# Reading a Strand-Built Interface on a Fimbrial Adhesin Domain

What are we trying to hold? The target is a fimbrial-type adhesion domain-containing protein from Citrobacter; fimbriae are the hair-like surface fibres many bacteria use to attach. Everything here, structures and outcomes alike, is computed; nothing has been measured in a laboratory.

Target sequence: MQQQMKYVLPALCLACPAYAAEINIGGHVVASPCVVDIASQNQSVNFGQLRLNEMRADGNASAWKSFEVRLFKCPAGTTSVDVTFNGQPAVEDPTLYASTGTAANAAVQMAQDTNKAQVQGNGSSMNVLVDAQRKATFLLAGRVIVSDTTLPGTFNSLVQMNFTYR

The binder is a 64-residue miniprotein, and it begins as this.

Starting design: MTRIKIMDPDGKEFEAYFSKGGIFILQKNNIFFLILSNELSEKEKFELFKKILKEQFNITIEDS

Modelled complex:
Amino acid sequence: MQQQMKYVLPALCLACPAYAAEINIGGHVVASPCVVDIASQNQSVNFGQLRLNEMRADGNASAWKSFEVRLFKCPAGTTSVDVTFNGQPAVEDPTLYASTGTAANAAVQMAQDTNKAQVQGNGSSMNVLVDAQRKATFLLAGRVIVSDTTLPGTFNSLVQMNFTYR
Amino acid sequence: MTRIKIMDPDGKEFEAYFSKGGIFILQKNNIFFLILSNELSEKEKFELFKKILKEQFNITIEDS
Repeated sequence: MQQQMKYVLPALCLACPAYAAEINIGGHVVASPCVVDIASQNQSVNFGQLRLNEMRADGNASAWKSFEVRLFKCPAGTTSVDVTFNGQPAVEDPTLYASTGTAANAAVQMAQDTNKAQVQGNGSSMNVLVDAQRKATFLLAGRVIVSDTTLPGTFNSLVQMNFTYR
Repeated sequence: MTRIKIMDPDGKEFEAYFSKGGIFILQKNNIFFLILSNELSEKEKFELFKKILKEQFNITIEDS
């Protein structure tokens, strides 16, 4: 024998006023992120000790030091990666990164390792395709740039890479 | 390679990696790397890391 309860409550009318909210549909549709493979990095962004007289004798620059930033486990919907570079621009040449160390007027030049005419200064970007192994690799190179006004001292420069997935 | 994890007051997670090659800081969609002209001891790298966290991220780490 089924027991039925009588419902006494009238259904509240849903005739709420048609409140047309303006929906601002904006934003960026981005793909899912890859993972940065920092643990397998065996490359150095440390130039060691540099001799100012040797650099001045060799075109006012250190040797290029190649390095890479590797991403892996890229999701199937992610087909490329954009990076934007940021750091403190050097006063004398804003395409270079300034030092926060004690060496006056030394700076870092960053470029694509495969094409060193492509300088990657503050606000610059590059794009890399995700490969068949679901990896994306940024091939980079850096060097220290000096001038007649450069003084000996320590050199430090912080560079940020911000990734956006396509 | 030495790895350190910290969380800032805004709830952002940081991973820092100390190697012979320098200091790498991972934060969500960012990698920060420090370019150095000289070899630093592990203690010197850690002091520089603390300075970067304070100046760039407003995070203070107490020494043990």

Where does it sit? Its central strand, Asn29 to Leu36, pairs with the target strand running from Ser157 to Phe163. Around that strand lie the target's loop from Pro33 to Gln49 and greasy residues such as Phe67, Val108 and Met110. A binder helix rests near the target's Leu158.

## The central strand, residues 29 to 36

What happens if the strand takes N29Q/L34H while the helix takes F49M? This candidate is inferior by the score, so the current lead stays. In the lead, Asn29 pairs backbone to backbone with the target's Phe163, Leu34 packs against Asn156, Ser157 and Leu158, and Phe49 has no steady contact. The new contacts can't be read, because the model finds no reliable placement. Polar histidine probably suits Leu158 less well than leucine does.

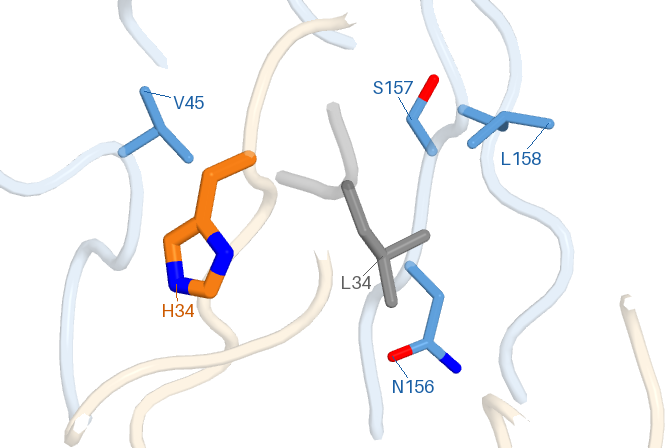
Close-up of L34H laid onto the earlier design's pose, with the old side chain gray, the new one orange and target residues Val45, Asn156, Ser157 and Leu158 in blue. Dashes in these pictures mark polar contacts in a single prediction; only those that persist from model to model count as bonds in the text.

Can the strand accept N29Q/F32H/L36E? By the score it is far inferior, and the lead is kept. Phe32 had rested on the target's Leu158 and Gln160, while Leu36 paired with the backbones of Val45 and Phe47 and touched Asn46 and Asn156. No dependable pose replaces these. One likely factor is histidine's polarity beside Leu158, though the three mutations are not separated.

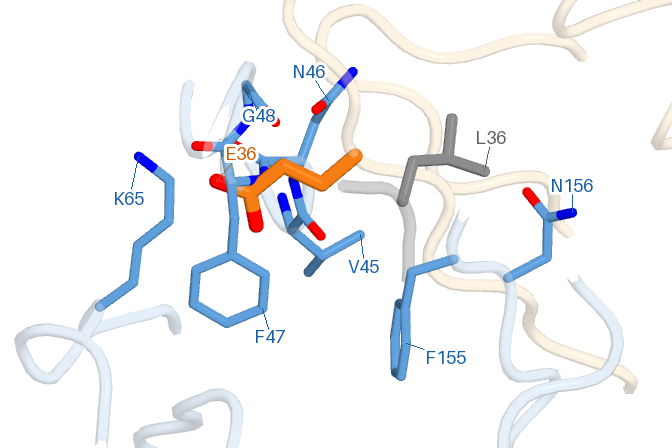
Close-up of L36E laid onto the earlier design's pose, near target residues Val45, Asn46, Phe47, Phe155 and Asn156.

What if proline enters the strand, as I35P, alongside I52V/Q56V in the helix? The candidate is inferior by the score and is set aside. Ile35 had packed on the target's Phe47 and Val108 and paired with the backbone of Ser157; Ile52 and Gln56 had both touched Leu158. The new arrangement is uncertain, but proline is generally a poor fit for backbone pairing in a strand, which may be the trouble here.

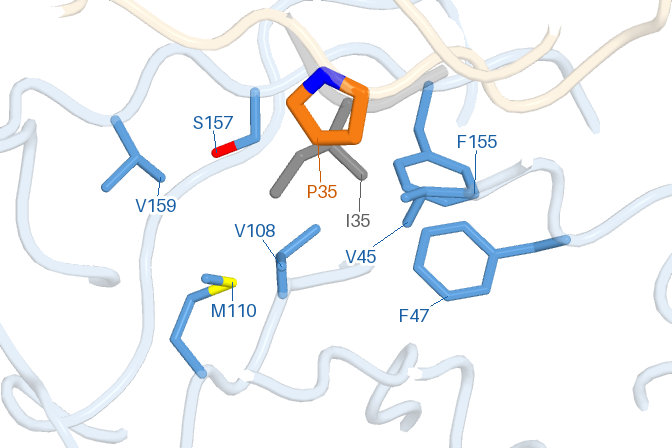
Close-up of I35P, with target residues Val45, Phe47, Val108, Ser157 and Val159.

Would N30H/L34V/E39S do better? No: inferior by the score, it leaves the lead unchanged. Asn30 had hydrogen-bonded to the target's Gln160 and Asn162, Leu34 had covered Asn156 to Leu158, and Glu39 had only grazed Asn46. The replacements have no trustworthy pose. Valine is shorter than leucine and perhaps covers Leu158 less well, but the blame can't be assigned.

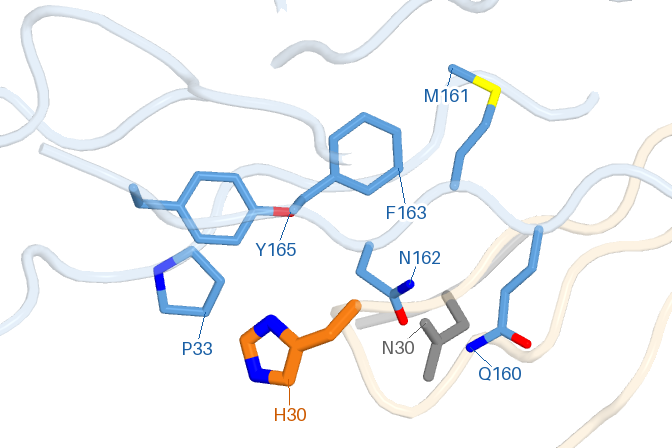
Close-up of N30H, with target residues Pro33, Gln160, Met161, Asn162 and Phe163.

## The strand and its neighbours, from residue 1 to residue 39

How does the interface respond to F24R/N29W/I31Y? Far inferior by the score, this candidate is dropped. Phe24 had packed on the target's Ile38, and Ile31 had packed on Met161 and Phe163 while pairing with Met161's backbone. No confident model shows what follows. Arginine's charge is probably unwelcome beside greasy Ile38, though two bulky changes arrive with it.

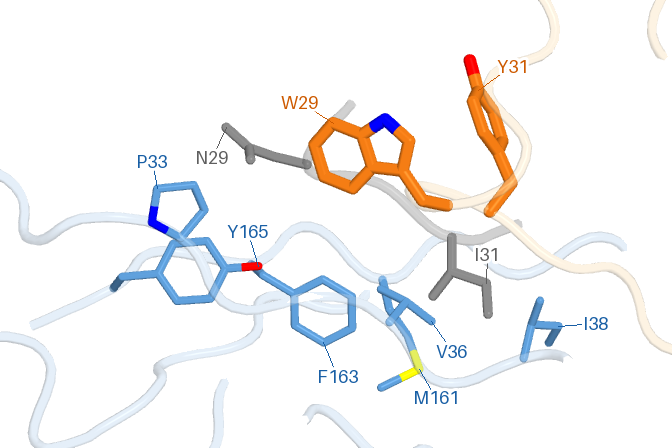
Close-up of I31Y and N29W laid onto the earlier design's pose, near target residues Pro33, Val36, Ile38, Met161 and Phe163.

What about a gentler aromatic swap, F32Y, joined by L36A/E39V? It too is inferior by the score, and the lead carries on. The contacts at stake are Phe32 on the target's Leu158 and Gln160, Leu36 on Asn46 and Asn156, and Glu39's slight touch on Asn46. How the new side chains sit is unresolved. Tyrosine's added polar group may be a poor match for Leu158.

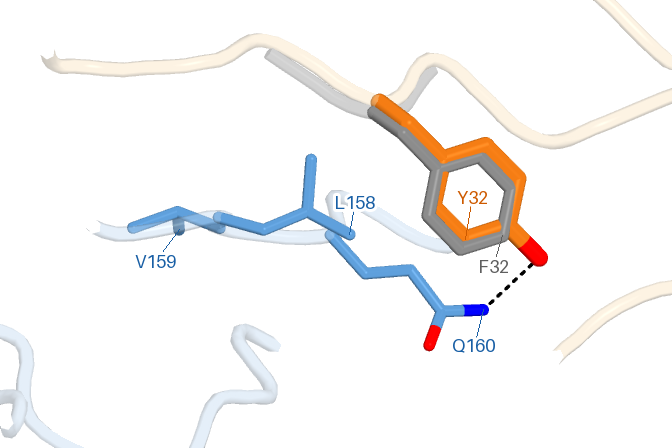
Close-up of F32Y, with target residues Leu158, Val159 and Gln160.

Does F24M/I31T/N38Y improve matters? The score places it as inferior, so none of it is kept. Before the change, Phe24 meets the target's Ile38, Ile31 meets Met161 and Phe163, and Asn38's backbone hydrogen-bonds to Asn46. Afterwards no pose can be relied on. Threonine is smaller and more polar than isoleucine, so it plausibly gives Met161 and Phe163 less to pack against.

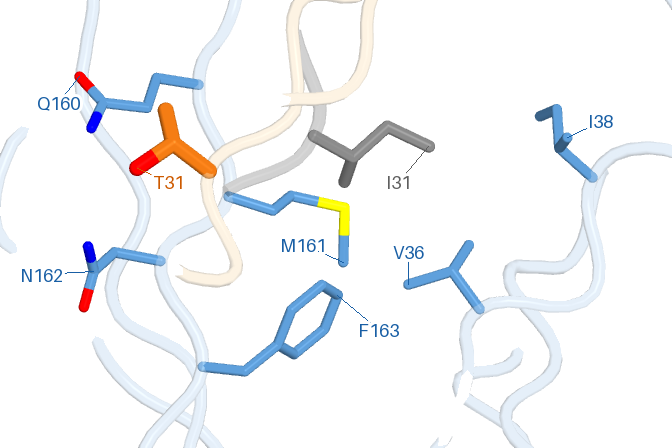
Close-up of I31T laid onto the earlier design's pose, near target residues Val36, Ile38, Met161, Asn162 and Phe163.

And if the mutations are M1I/Y17L/L36H? Again the candidate is inferior by the score and goes no further. Met1 only brushes the target's Ile38 and Gln41, Tyr17 packs on Ile38, and Leu36 holds its place beside Val45 to Phe47 and Asn156. With no reliable new model, these contacts do not explain which mutation matters.

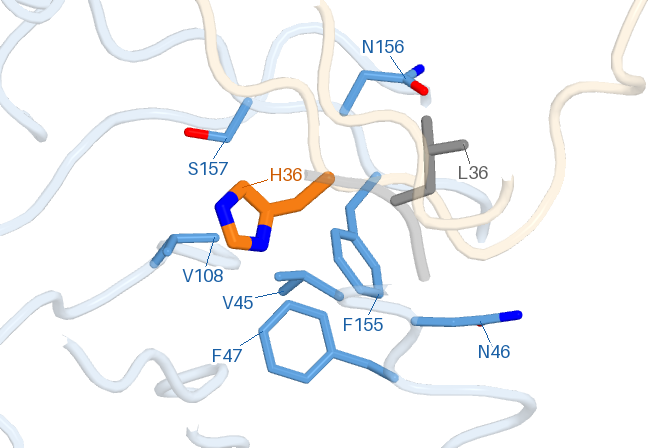
Close-up of L36H, with target residues Val45, Asn46, Phe47, Phe155 and Asn156.

## From the loop at 26 to the strand's end at 36

What does L26P/I31L/L36D do? It is far superior by the score, and all three mutations enter the new current lead. Pro26 gives up Leu26's contacts with the target's Val36 and Ile38. Leu31 keeps Met161 and Phe163 and adds Val36 and Val69. Asp36 keeps its backbone pairing with Val45 but loses that with Phe47, along with the packing on Asn46 and Asn156. The whole pose shifts: Phe24 now packs on Val36 and Asn29 on Phe163, while Tyr17 releases Ile38. Leucine's wider greasy contact may help, but the gain belongs to the set.

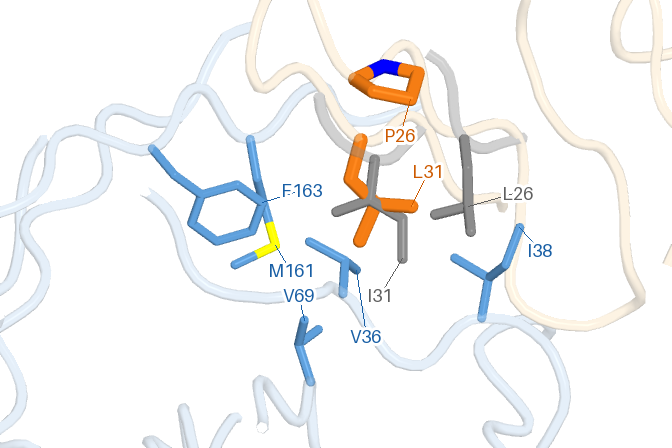
Close-up of I31L and L26P, with target residues Val36, Ile38, Val69, Met161 and Phe163.

Can this lead take F24R/L31M/F32Y? It is far inferior by the score, and nothing is carried forward. The lead has Phe24 on the target's Val36, Leu31 on Val36, Val69, Met161 and Phe163, and Phe32 on Leu158 and Gln160. The model offers no firm picture of the replacements. A charged arginine next to Val36 is a plausible cause, not an isolated one.

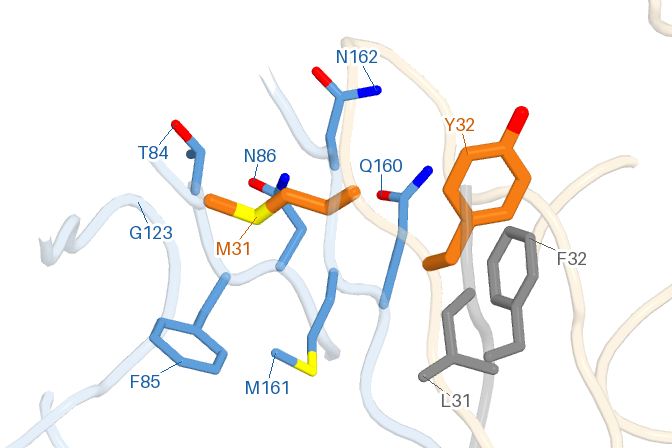
Close-up of L31M and F32Y laid onto the earlier design's pose, near target residues Asn86, Gln160, Met161 and Asn162.

Suppose the same strand takes L31T/F32N, with M1I at the start of the chain? By the score this is far inferior as well, and the lead remains. Leu31 and Phe32 had covered greasy target residues from Val36 to Phe163, while Met1 barely met Ile38. The new pose is too uncertain to read. Two polar side chains probably serve those surfaces badly.

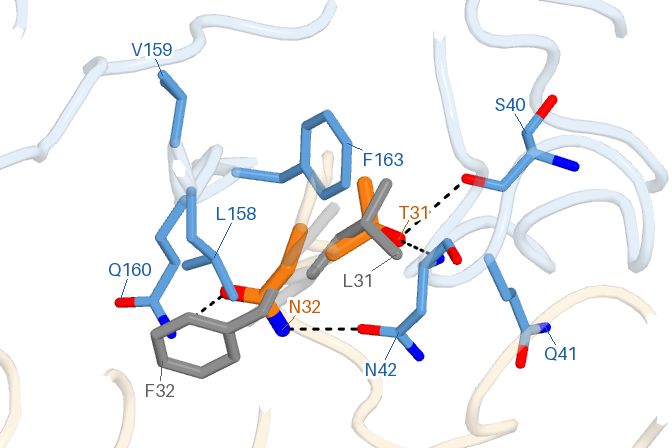
Close-up of L31T and F32N, with target residues Leu158, Val159, Gln160 and Phe163.

What becomes of N29D/L34I/D36F? The result is far inferior by the score, and the lead holds. This time the contacts can be followed. Asp29 keeps the backbone pairing with the target's Phe163 but loses the packing on Phe163 and Tyr165. Ile34 gains Leu158, whereas Phe36 loses its pairing with Val45 and merely skims Phe47, Phe155 and Asn156. The pose shifts, and Phe24 leaves Val36. Aspartate's charge may fit poorly against two aromatic rings.

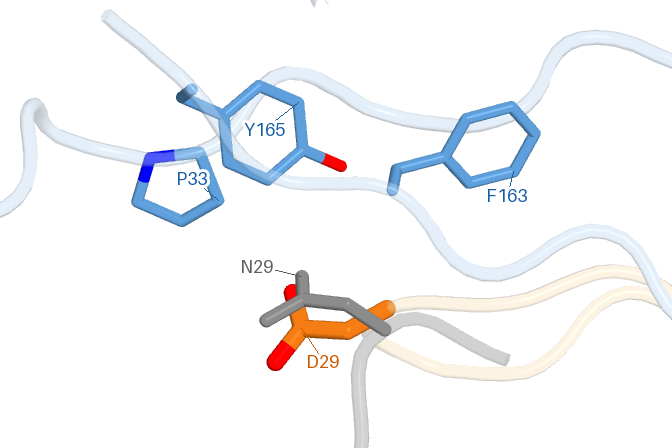
Close-up of N29D, with target residues Pro33, Phe163 and Tyr165.

## The patch around Val36 and the strand's far end

What if the patch meets two aromatics, F24Y/L31F, with D36T further along? The candidate is superior by the score, and all three mutations join the current lead. Tyr24 keeps the target's Val36, adds Val35 and Ile38, and hydrogen-bonds through its side chain to Val36's backbone. Phe31 retains every contact of Leu31 and gains Ile38 and Gln43. Thr36 pairs with the backbones of both Val45 and Phe47. Phenylalanine's larger greasy surface probably helps, though its share of the gain is unknown.

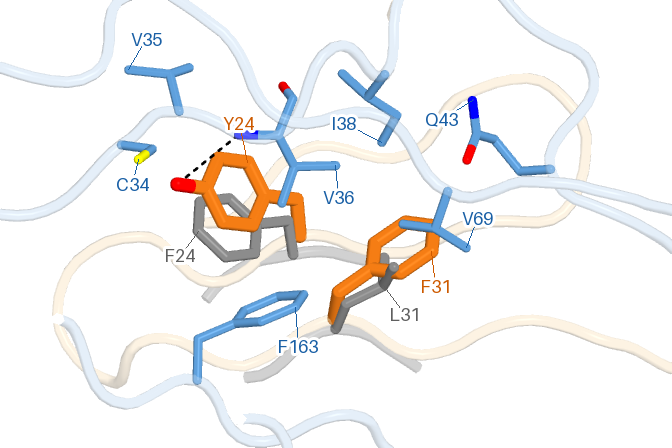
Close-up of L31F and F24Y, with target residues Val35, Val36, Ile38, Gln43, Val69 and Phe163.

Does it matter if aspartate returns, as T36D, with G21S/F49H? The candidate is level with the lead by the score, so it isn't adopted. Asp36 keeps both backbone pairings, and His49 still packs on the target's Leu158. Ser21 gains packing on Ile38 and a side-chain hydrogen bond to Gln41's backbone, but Leu34 loses its backbone pairing with Val45. Gains and losses may simply balance.

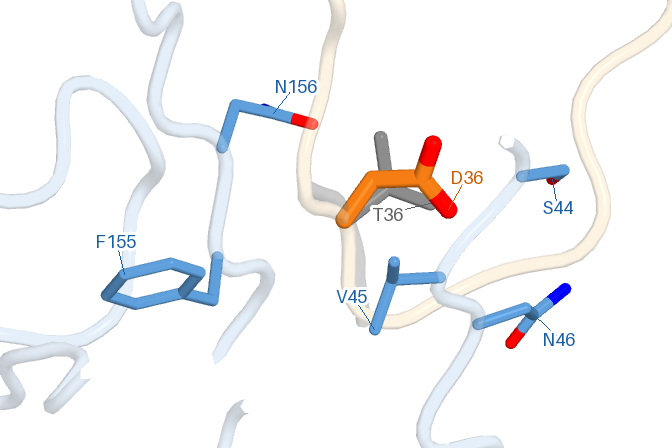
Close-up of T36D, with target residues Ser44, Val45, Asn46, Phe155 and Asn156.

## The strand's outer face and the helix

Could larger side chains, S19Y/N29M/N30W, add grip? By the score they make no real difference, and the lead stays as it is. Tyr19 keeps the target's Ile38 and adds Ala39. Met29 preserves both the pairing with Phe163 and the packing on Phe163 and Tyr165. Trp30 trades hydrogen bonds to Gln160 and Asn162 for packing on Asn162, an exchange that may come out even.

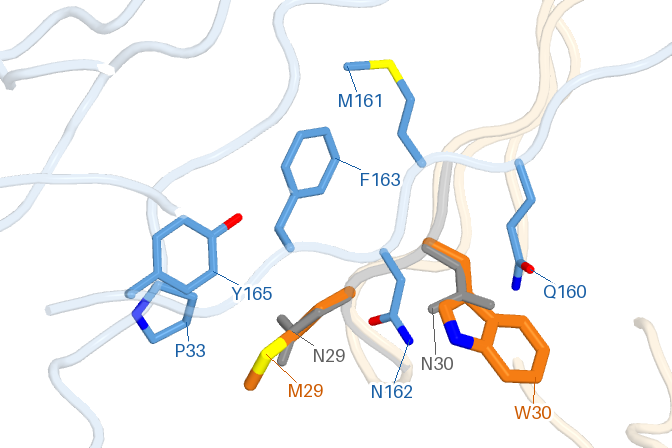
Close-up of N29M and N30W, with target residues Pro33, Gln160, Asn162, Phe163 and Tyr165.

And Y17F/F33W/F57L? This one is inferior by the score, and its mutations are discarded. Phe17 still only grazes the target's Ile38, and Trp33 keeps all of Phe33's contacts: Phe67, Met110, Val159 and Met161. Leu57 loses Asn86 and touches Leu158 and Gln160 only lightly. Leucine's smaller side chain may account for that loss, though small shifts elsewhere blur the picture.

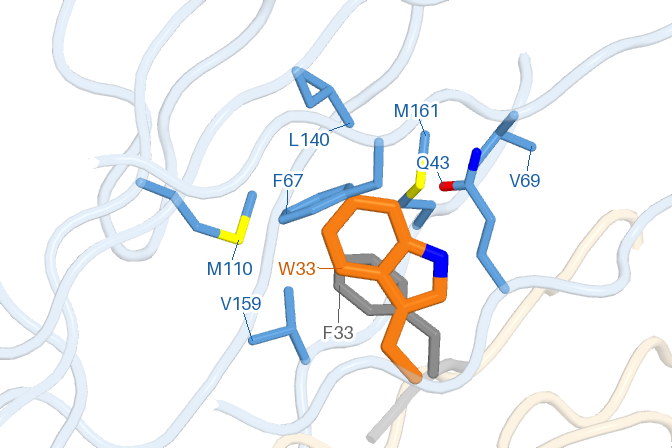
Close-up of F33W, with target residues Phe67, Val69, Met110, Val159 and Met161.

Which design stands at the end? The best is the lead carrying F24Y/L26P/I31F/L36T relative to the start, and it is far superior to that start by the score.

Final design: MTRIKIMDPDGKEFEAYFSKGGIYIPQKNNFFFLITSNELSEKEKFELFKKILKEQFNITIEDS

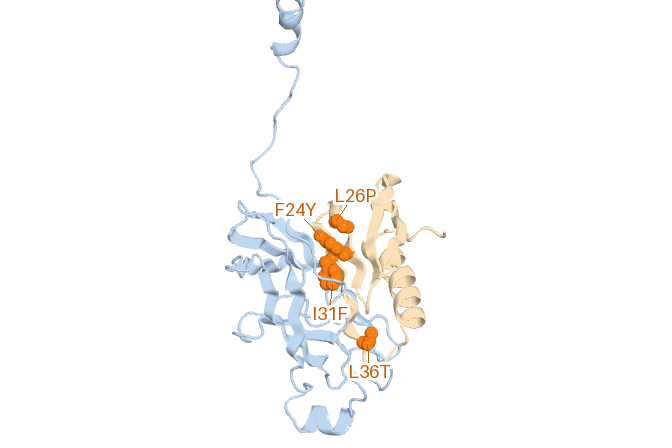
The whole final complex, with the target pale blue, the binder pale orange and the side chains that differ from the start shown as orange spheres.

## What this target wants from a binder

What do the predictions favor? First, a strand paired with the target's 157 to 163 stretch, with greasy side chains facing its greasy surfaces. Position 31 is central: leucine and then phenylalanine appear in the improved sets, while threonine appears only in inferior ones. Position 24 favors an aromatic that can reach Val36 and Ile38; arginine there is best avoided, since both sets containing it fare far worse.

Phenylalanine at 32 and leucine at 34 look worth keeping, because every set that replaces either is inferior, though none isolates the cause. Phenylalanine at 33 also fills its site well, and the one tryptophan trial leaves its own role unclear. At 35, isoleucine both packs and pairs, and proline is a risk.

Where is there freedom? Position 36 works with threonine or aspartate when the backbone pairing to Val45 and Phe47 survives. Position 29 seems to accept asparagine or methionine, with aspartate doubtful, and position 30 accepts asparagine or tryptophan. Proline at 26 arrives in a successful set but makes no steady contact, so its value is unproven. On the helix, Ile52 and Phe57 are sensible greasy partners for Leu158, while position 49 tolerates histidine.